Interface edits in a minibinder against the N-terminal domain of RimO

A single tyrosine was the only aromatic residue in the binding site on the MTTase N-terminal domain of RimO, the ribosomal protein uS12 methylthiotransferase of Salinispora arenicola. The rest of this mostly helical surface mixed aliphatic and polar side chains. All structures and binding effects here were computed, and experiments might show otherwise.

Target sequence: RRVALLTLGCARNEVDSEELAARLHADGWQVTTDGEGAEVVVVNTCGFVEKAKQDSIQTLLAAAETGAKVVAAGCMAERYGRELADSLPEAQAVLSFDDYPDISDRLGAVLA

Starting 74-residue binder: SVERHLREIAESVKKYTKEIKRLEKKYRKLIREHPEEAPIISLHSIIAVIRVERKIKMNAKRNIREIEKILRNA

Computed backbone of the complex, before any changes:
Amino acid sequence: RRVALLTLGCARNEVDSEELAARLHADGWQVTTDGEGAEVVVVNTCGFVEKAKQDSIQTLLAAAETGAKVVAAGCMAERYGRELADSLPEAQAVLSFDDYPDISDRLGAVLA
Amino acid sequence: SVERHLREIAESVKKYTKEIKRLEKKYRKLIREHPEEAPIISLHSIIAVIRVERKIKMNAKRNIREIEKILRNA
């Protein structure tokens, strides 16, 4: 099972992405940082400023155009939650920070 | 012809730039009318504008591919 983990924004998101990657790797996922050939793409979004929100949305839409399943995580996903999911149906799931311990199960459910 | 494809790119940019301006005006009005919902309305605005910008990009890519075919076969 192949997952791309795309990280936007600051050093804080990089630390979160390292945690998510370690959890996924521990459960047997192939984790990459490019979108090539991934079955699911997790975008670790950033919403600190308007440009970061724009870049996060562009990244989500670009990932969806490849045909991969798309999952939004990070501070935009946390901040906007269901409203982001409703506005961006291309995202198969929008994860809160509380979902991170269960990331492997959540991605497995997206692929099922 | 190459000129036809270049005209199509120019027309697409013009058409969708007008659409972006219309959307921005619409969302500014909504925020004025519902200031308590501004964060969500702004999110909708950002997404709507980006979808149109991507249409410009897709149209340009398509026409550039056709131009490249014409030039290869000349």

The binder engaged the site through helix 2, where every edit fell. Its I40 and L43 lay against the target tyrosine, Y80, its I46, I47 and I50 gathered around target I57, and its R51 and R54 formed salt bridges with target E90 and E65. Each mutant was built on and compared with the baseline, the best design up to that point.

The first mutant combined H44S and I50Q. Binder H44 had hydrogen-bonded to target S87, and I50 had rested against target Q54, I57 and Q58. Versus the baseline, the pair was predicted to bind far worse. No reliable bound arrangement emerged. Shortening a hydrogen-bonding residue or burying a polar amide could have been responsible, but the two effects were not separable.

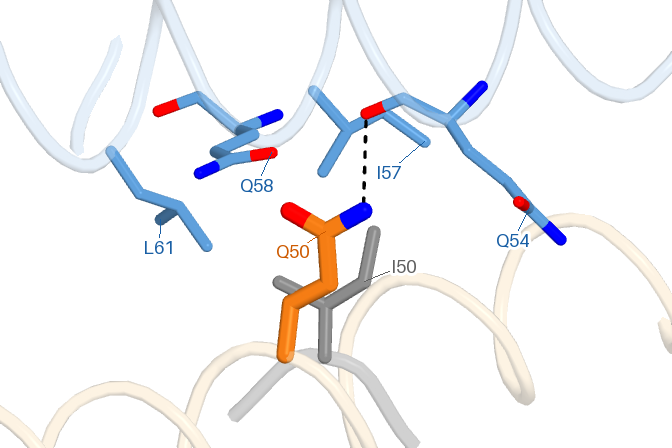
I50Q near target Q54, I57, Q58 and L61, with the old side chain gray, the new one orange and target residues blue. These views use one predicted model apiece and draw its polar contacts as dashes; the text follows the consensus of the predictions, so the two can differ.

I47H placed an imidazole where the binder's isoleucine had touched target I57, S87 and L88. Its computed effect on binding was strongly negative. The binder could not be placed with confidence, possibly because a flat, polar ring matched this largely aliphatic patch poorly.

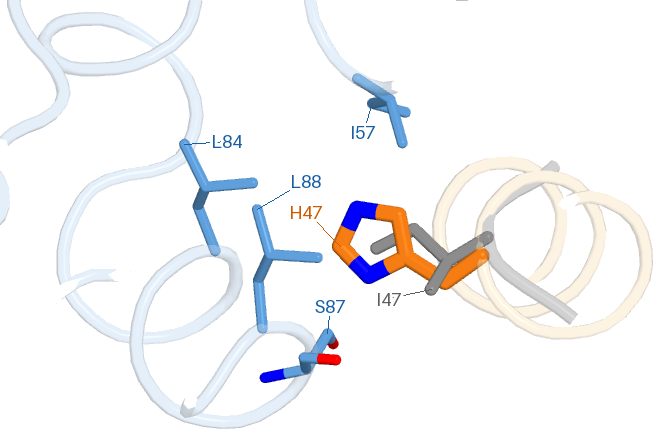
I47H overlaid on the baseline pose, with target I57, L84, S87 and L88.

I47Y offered a larger aromatic ring to the same target residues. With this edit, predicted binding weakened sharply. The geometry of the complex was again uncertain, and tyrosine may have been too bulky for the space that isoleucine filled.

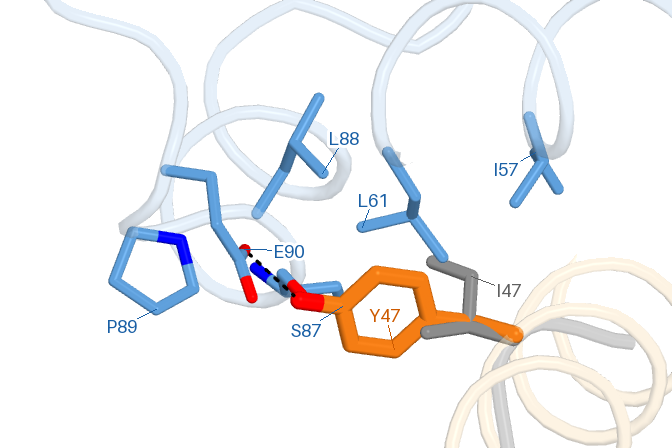
I47Y among target I57, L61, S87, L88, P89 and E90.

S42N lengthened a binder serine that had made no consistent contact with the target. The mutant's modelled grip was tighter than before. N42 hydrogen-bonded to target E50, probably because its amide could reach a carboxylate that the shorter hydroxyl could not. S42N entered the baseline.

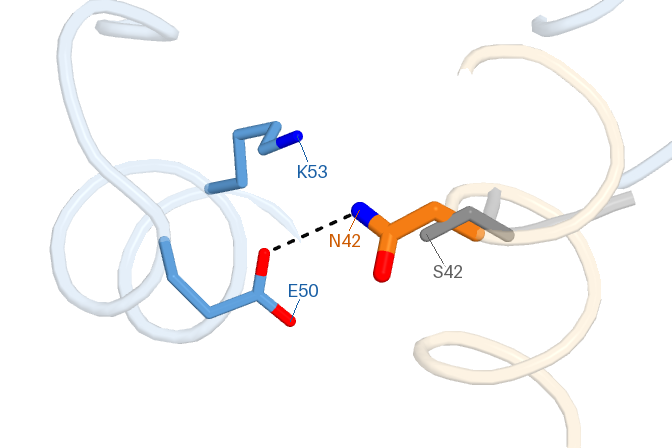
S42N beside target E50 and K53.

P39E and K57I were made together. Binder P39 had only grazed target Y80, and binder K57 had lacked a steady partner. Predicted binding improved over the baseline. E39 formed a salt bridge with target R79 and both packed against and hydrogen-bonded to Y80, while the binder's new I57 brushed target Q58. Elsewhere, binder I50 gained contact with target L61, and binder I46 lost target E50. The charge pair was a plausible source of the gain, although neither edit was tested alone. Both were carried forward.

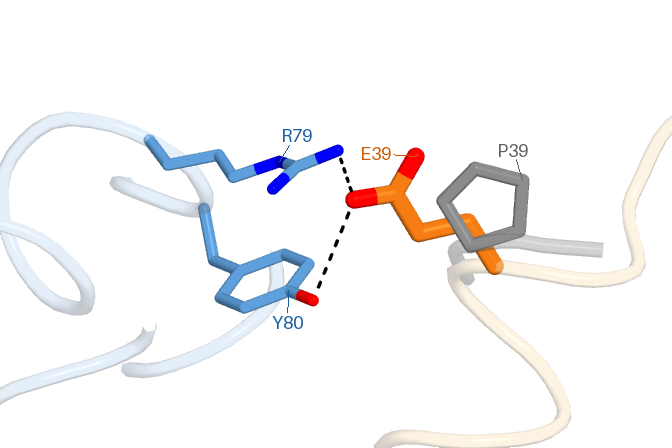
P39E with target R79 and Y80.

I47V trimmed one carbon from the binder isoleucine, which now lay against target I57 and S87. The predicted consequence for complex formation was a large loss. No dependable pose was obtained. Since both a smaller residue and larger rings had fared badly, the patch appeared to need a close match in shape as well as hydrophobicity.

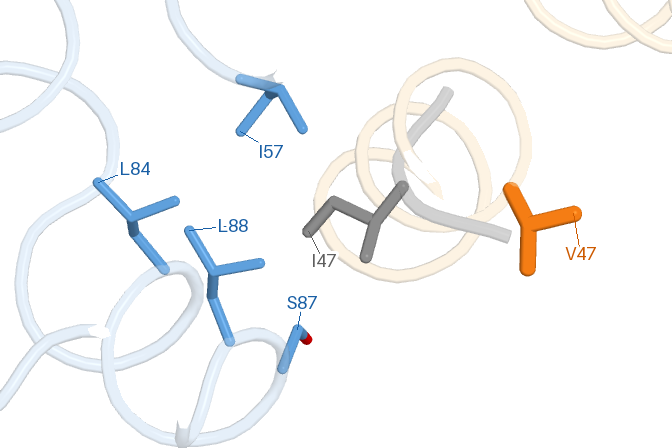
I47V facing target I57, L84, S87 and L88.

I50W put an indole in place of the binder side chain that had contacted target Q54, I57, Q58 and L61. Against the baseline, it was expected to bind much worse. Its docking was unresolved, and a likely reason was too little room for tryptophan between the two helices.

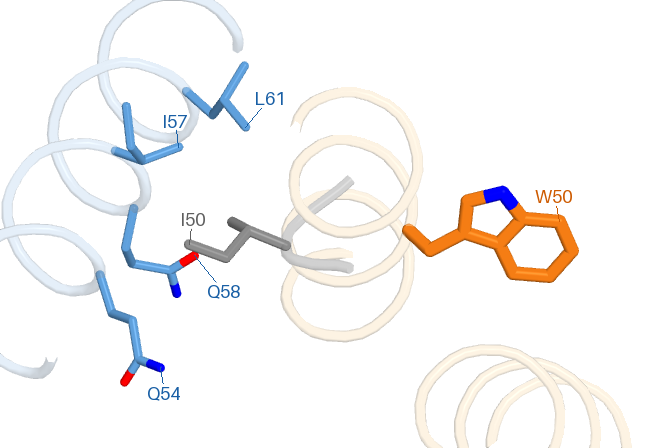
I50W superimposed on the baseline pose, with target Q54, I57, Q58 and L61.

The next mutant paired I40R with I50M. Binder I40 had leaned on target Y80 and E83, and I50 on the target helix from Q54 to L61. The effect on modelled binding was strongly negative, and no contacts could be assigned reliably. Arginine might have disturbed the packing at Y80 despite the nearby acid, or the longer methionine might have fitted poorly.

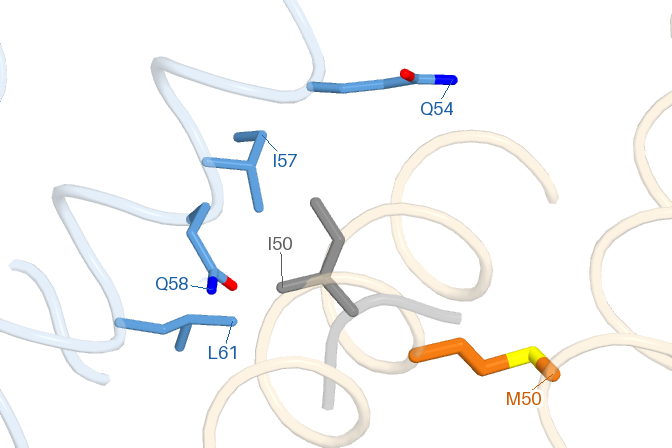
I50M laid over the baseline pose, near target Q54, I57, Q58 and L61.

L43F and I47F introduced phenyl rings where binder L43 had met target Y80 and L84, and I47 had met target I57 and S87. With both, computed binding fell steeply. The complex had no well-defined arrangement. The other results at binder position 47 suggested that I47F could suffice to explain this, leaving the effect of L43F unknown.

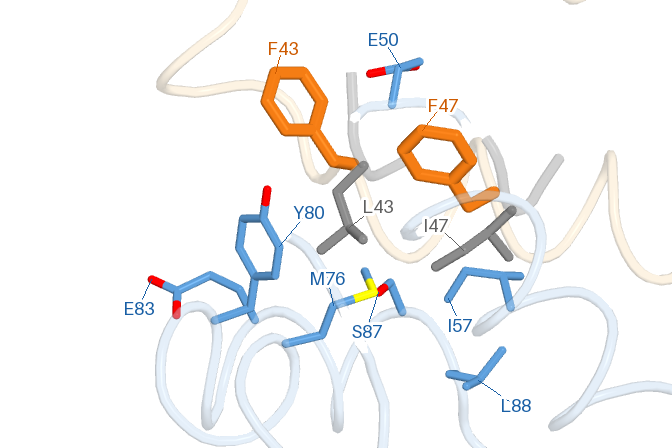
L43F and I47F overlaid on the baseline pose, with target residues including I57, M76, Y80 and S87.

H44Y was combined with I50A. Binder H44 by now only skimmed target S87, whereas I50 still packed against target Q54, I57, Q58 and L61. This mutant's predicted hold on the target was tighter than before. Y44 settled against S87, A50 kept only light contacts, and binder E53 gained a hydrogen bond to target Q58, although binder E39 lost its bond to Y80. The ring may have added useful surface, or the small, helix-favoring alanine may have let the helices seat better. Both edits joined the baseline.

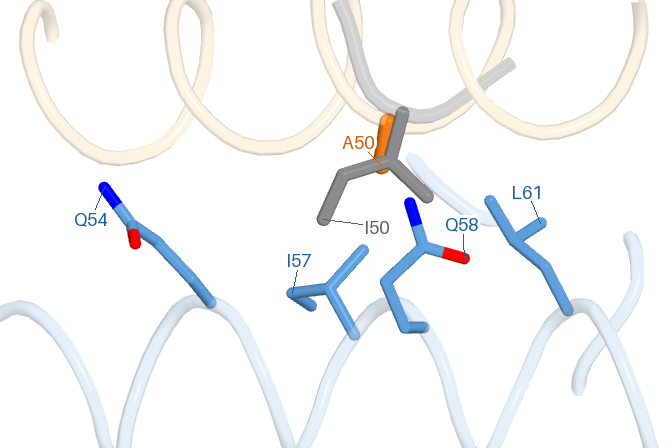
I50A opposite target Q54, I57, Q58 and L61.

Y44F and A50G removed the hydroxyl from the binder ring on target S87 and the methyl group that had grazed target I57, Q58 and L61. Predicted binding held about steady versus the baseline. F44 stayed on S87, and the G50 backbone hydrogen-bonded to Q58. Binder E39 also regained its bond to target Y80, and binder R51 reached target L61. Neither deleted group seemed essential, though the new contacts may have offset glycine's cost to the helix. The edits were not kept.

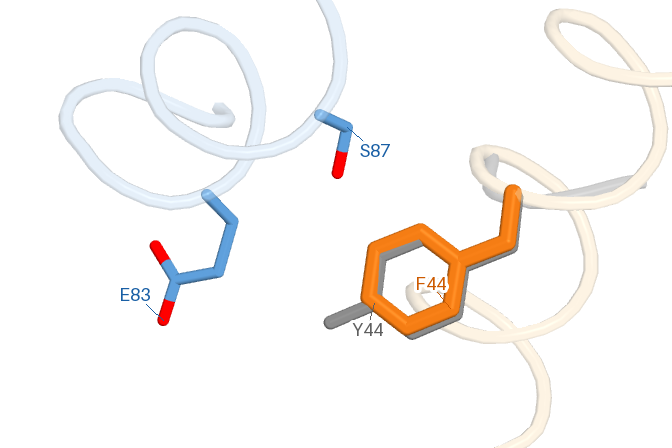
Y44F next to target E83 and S87.

I46W and R54Q came together. Binder I46 had packed against target K53, Q54 and I57, while binder R54 had hydrogen-bonded to target Q58, lain across L61 and A62, and paired with E65. The computed result was a large loss of binding. W46 spread over target E50, K53, Q54, M76 and Y80 and hydrogen-bonded to E50, but binder N42 lost its bond to E50 and binder I40 lost Y80. The new glutamine kept the Q58 bond without the salt bridge. The indole's broad contact apparently did not make up for the displaced interactions or the missing charge.

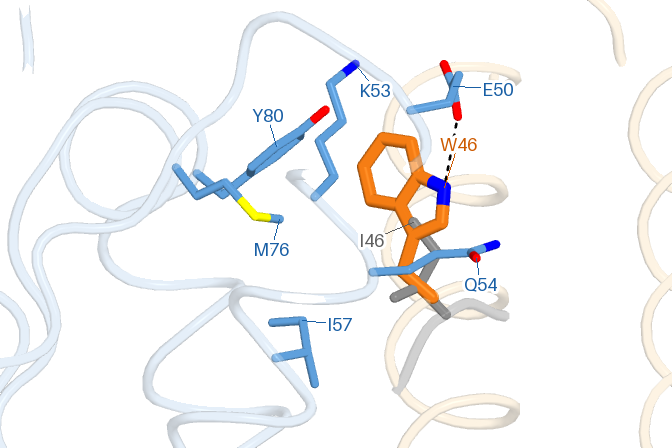
I46W amid target E50, K53, Q54, I57, M76 and Y80.

Y44R and R54Y replaced the binder tyrosine on target S87 and the binder arginine that had spanned target Q58 to E65. Relative to the baseline, this mutant was predicted to bind far worse. It gave no trustworthy pose. Tyrosine could not supply a salt bridge to E65, which offered one explanation, but Y44R might also have contributed.

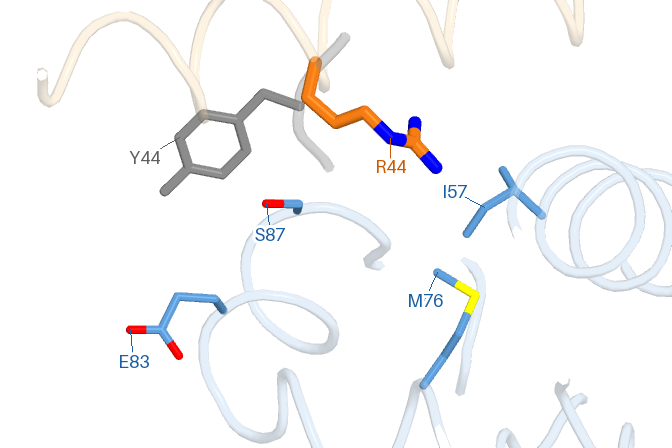
Y44R placed on the baseline pose, with target I57, M76, E83 and S87.

Y44Q alone exchanged the binder ring on target S87 for a flexible amide. Its modelled effect on binding was roughly neutral. Q44 made only slight contact with S87, and binder I47 picked up target L88. An aromatic residue thus seemed unnecessary here, hinting that I50A had mattered in the earlier gain. The baseline retained Y44.

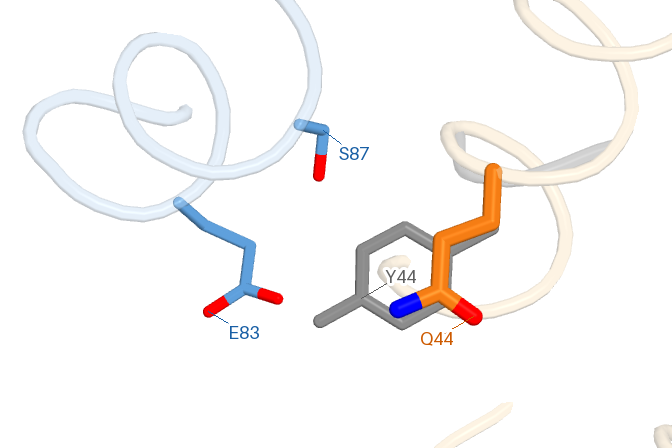
Y44Q alongside target E83 and S87.

N42F and E53N altered two hydrogen-bonding binder residues, whose partners had been target E50 and Q58, respectively. With these edits, predicted binding weakened greatly. F42 lay against target E50 and K53, and N53 scarcely reached Q58. Both hydrogen bonds were gone, and a nonpolar ring beside charged residues was probably a poor substitute, though each edit's share was unknown.

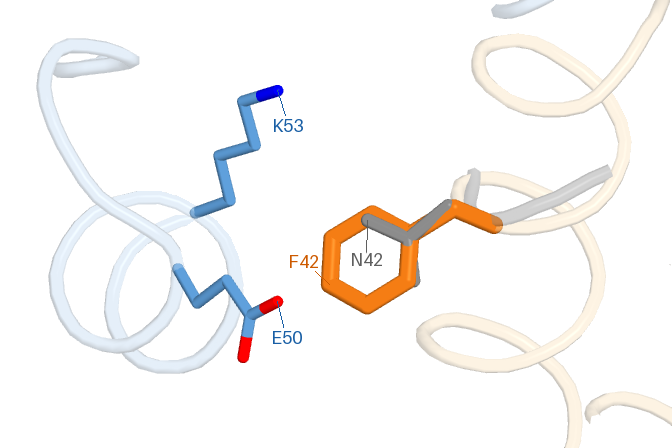
N42F near target E50 and K53.

I46P put proline within the binder helix, where isoleucine had covered target K53, Q54 and I57. The mutant's computed grip was much looser than before. P46 touched only K53, binder I40 lost target Y80, N42 lost its bond to target E50, and R54 no longer packed against target E65. Proline lacks a backbone amide hydrogen, so a distorted helix may have compounded the loss of hydrophobic surface.

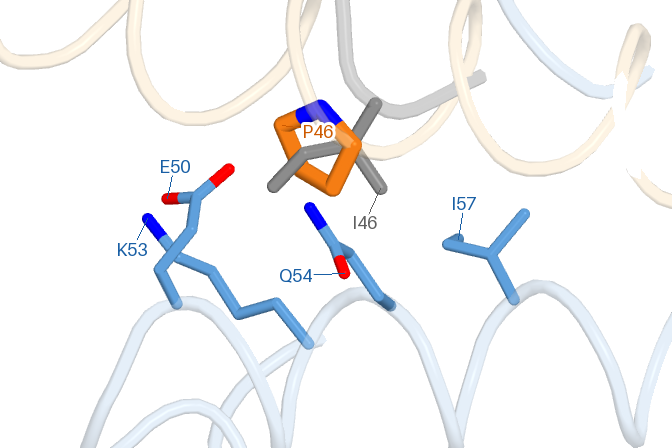
I46P with target E50, K53, Q54 and I57.

E53L and R54K changed the two binder residues that had hydrogen-bonded to target Q58, of which R54 had also contacted target L61, A62 and E65. Predicted binding deteriorated markedly versus the baseline. K54 preserved the E65 salt bridge but lost the other partners, and L53 merely brushed Q58. Binder E39 and I46 regained a bond to target Y80 and contact with target E50, respectively. Charge alone therefore seemed insufficient, and the Q58 bonds or arginine's broader packing probably mattered too.

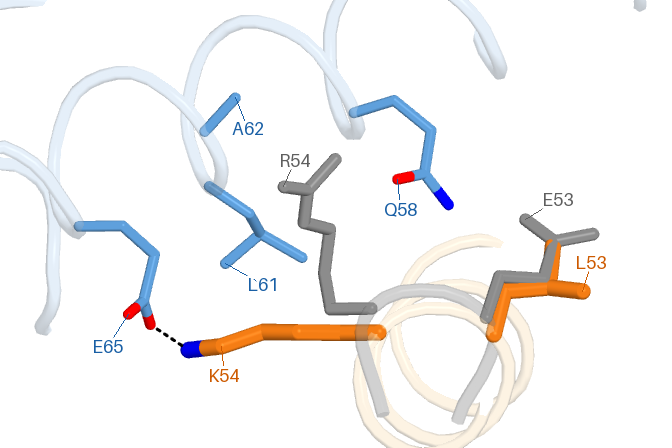
E53L and R54K facing target Q58, L61, A62 and E65.

The best design overall was the baseline established by H44Y and I50A, which also carried S42N, P39E and K57I. It was predicted to bind far better than the starting design, and its interface was modelled with confidence.

Final binder sequence: SVERHLREIAESVKKYTKEIKRLEKKYRKLIREHPEEAEIINLYSIIAVARVERKIIMNAKRNIREIEKILRNA

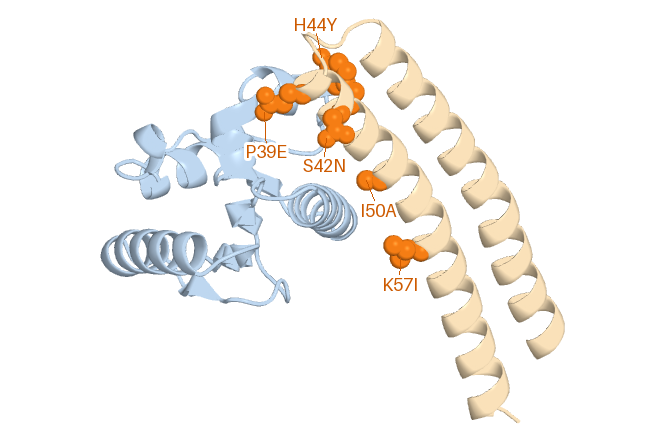
The whole final complex, with the target pale blue, the binder pale orange and side chains that differ from the start as orange spheres.

Taken together, the predictions favored a binder helix with a closely fitted aliphatic center: I40 and L43 against target Y80 and its neighbors, and I46 and I47 around target I57. The evidence was clearest for isoleucine at binder position 47, where even valine was costly. Position 50 was best kept small, as alanine or glycine, while position 44 accepted tyrosine, phenylalanine or glutamine.

Around that center, the predictions favored polar side chains long enough to reach specific target partners: E39 for R79, N42 for E50, R51 for E90 and the S87 backbone, E53 for Q58, and R54 for both Q58 and E65. Support for binder positions 39, 40, 43, 53 and 54 came from paired edits, and R51 was never varied. The predictions disfavored rings at binder position 47, bulk at 50, proline at 46, and combinations that enlarged the central side chains or gave up the polar links to target E50, Q58 and E65.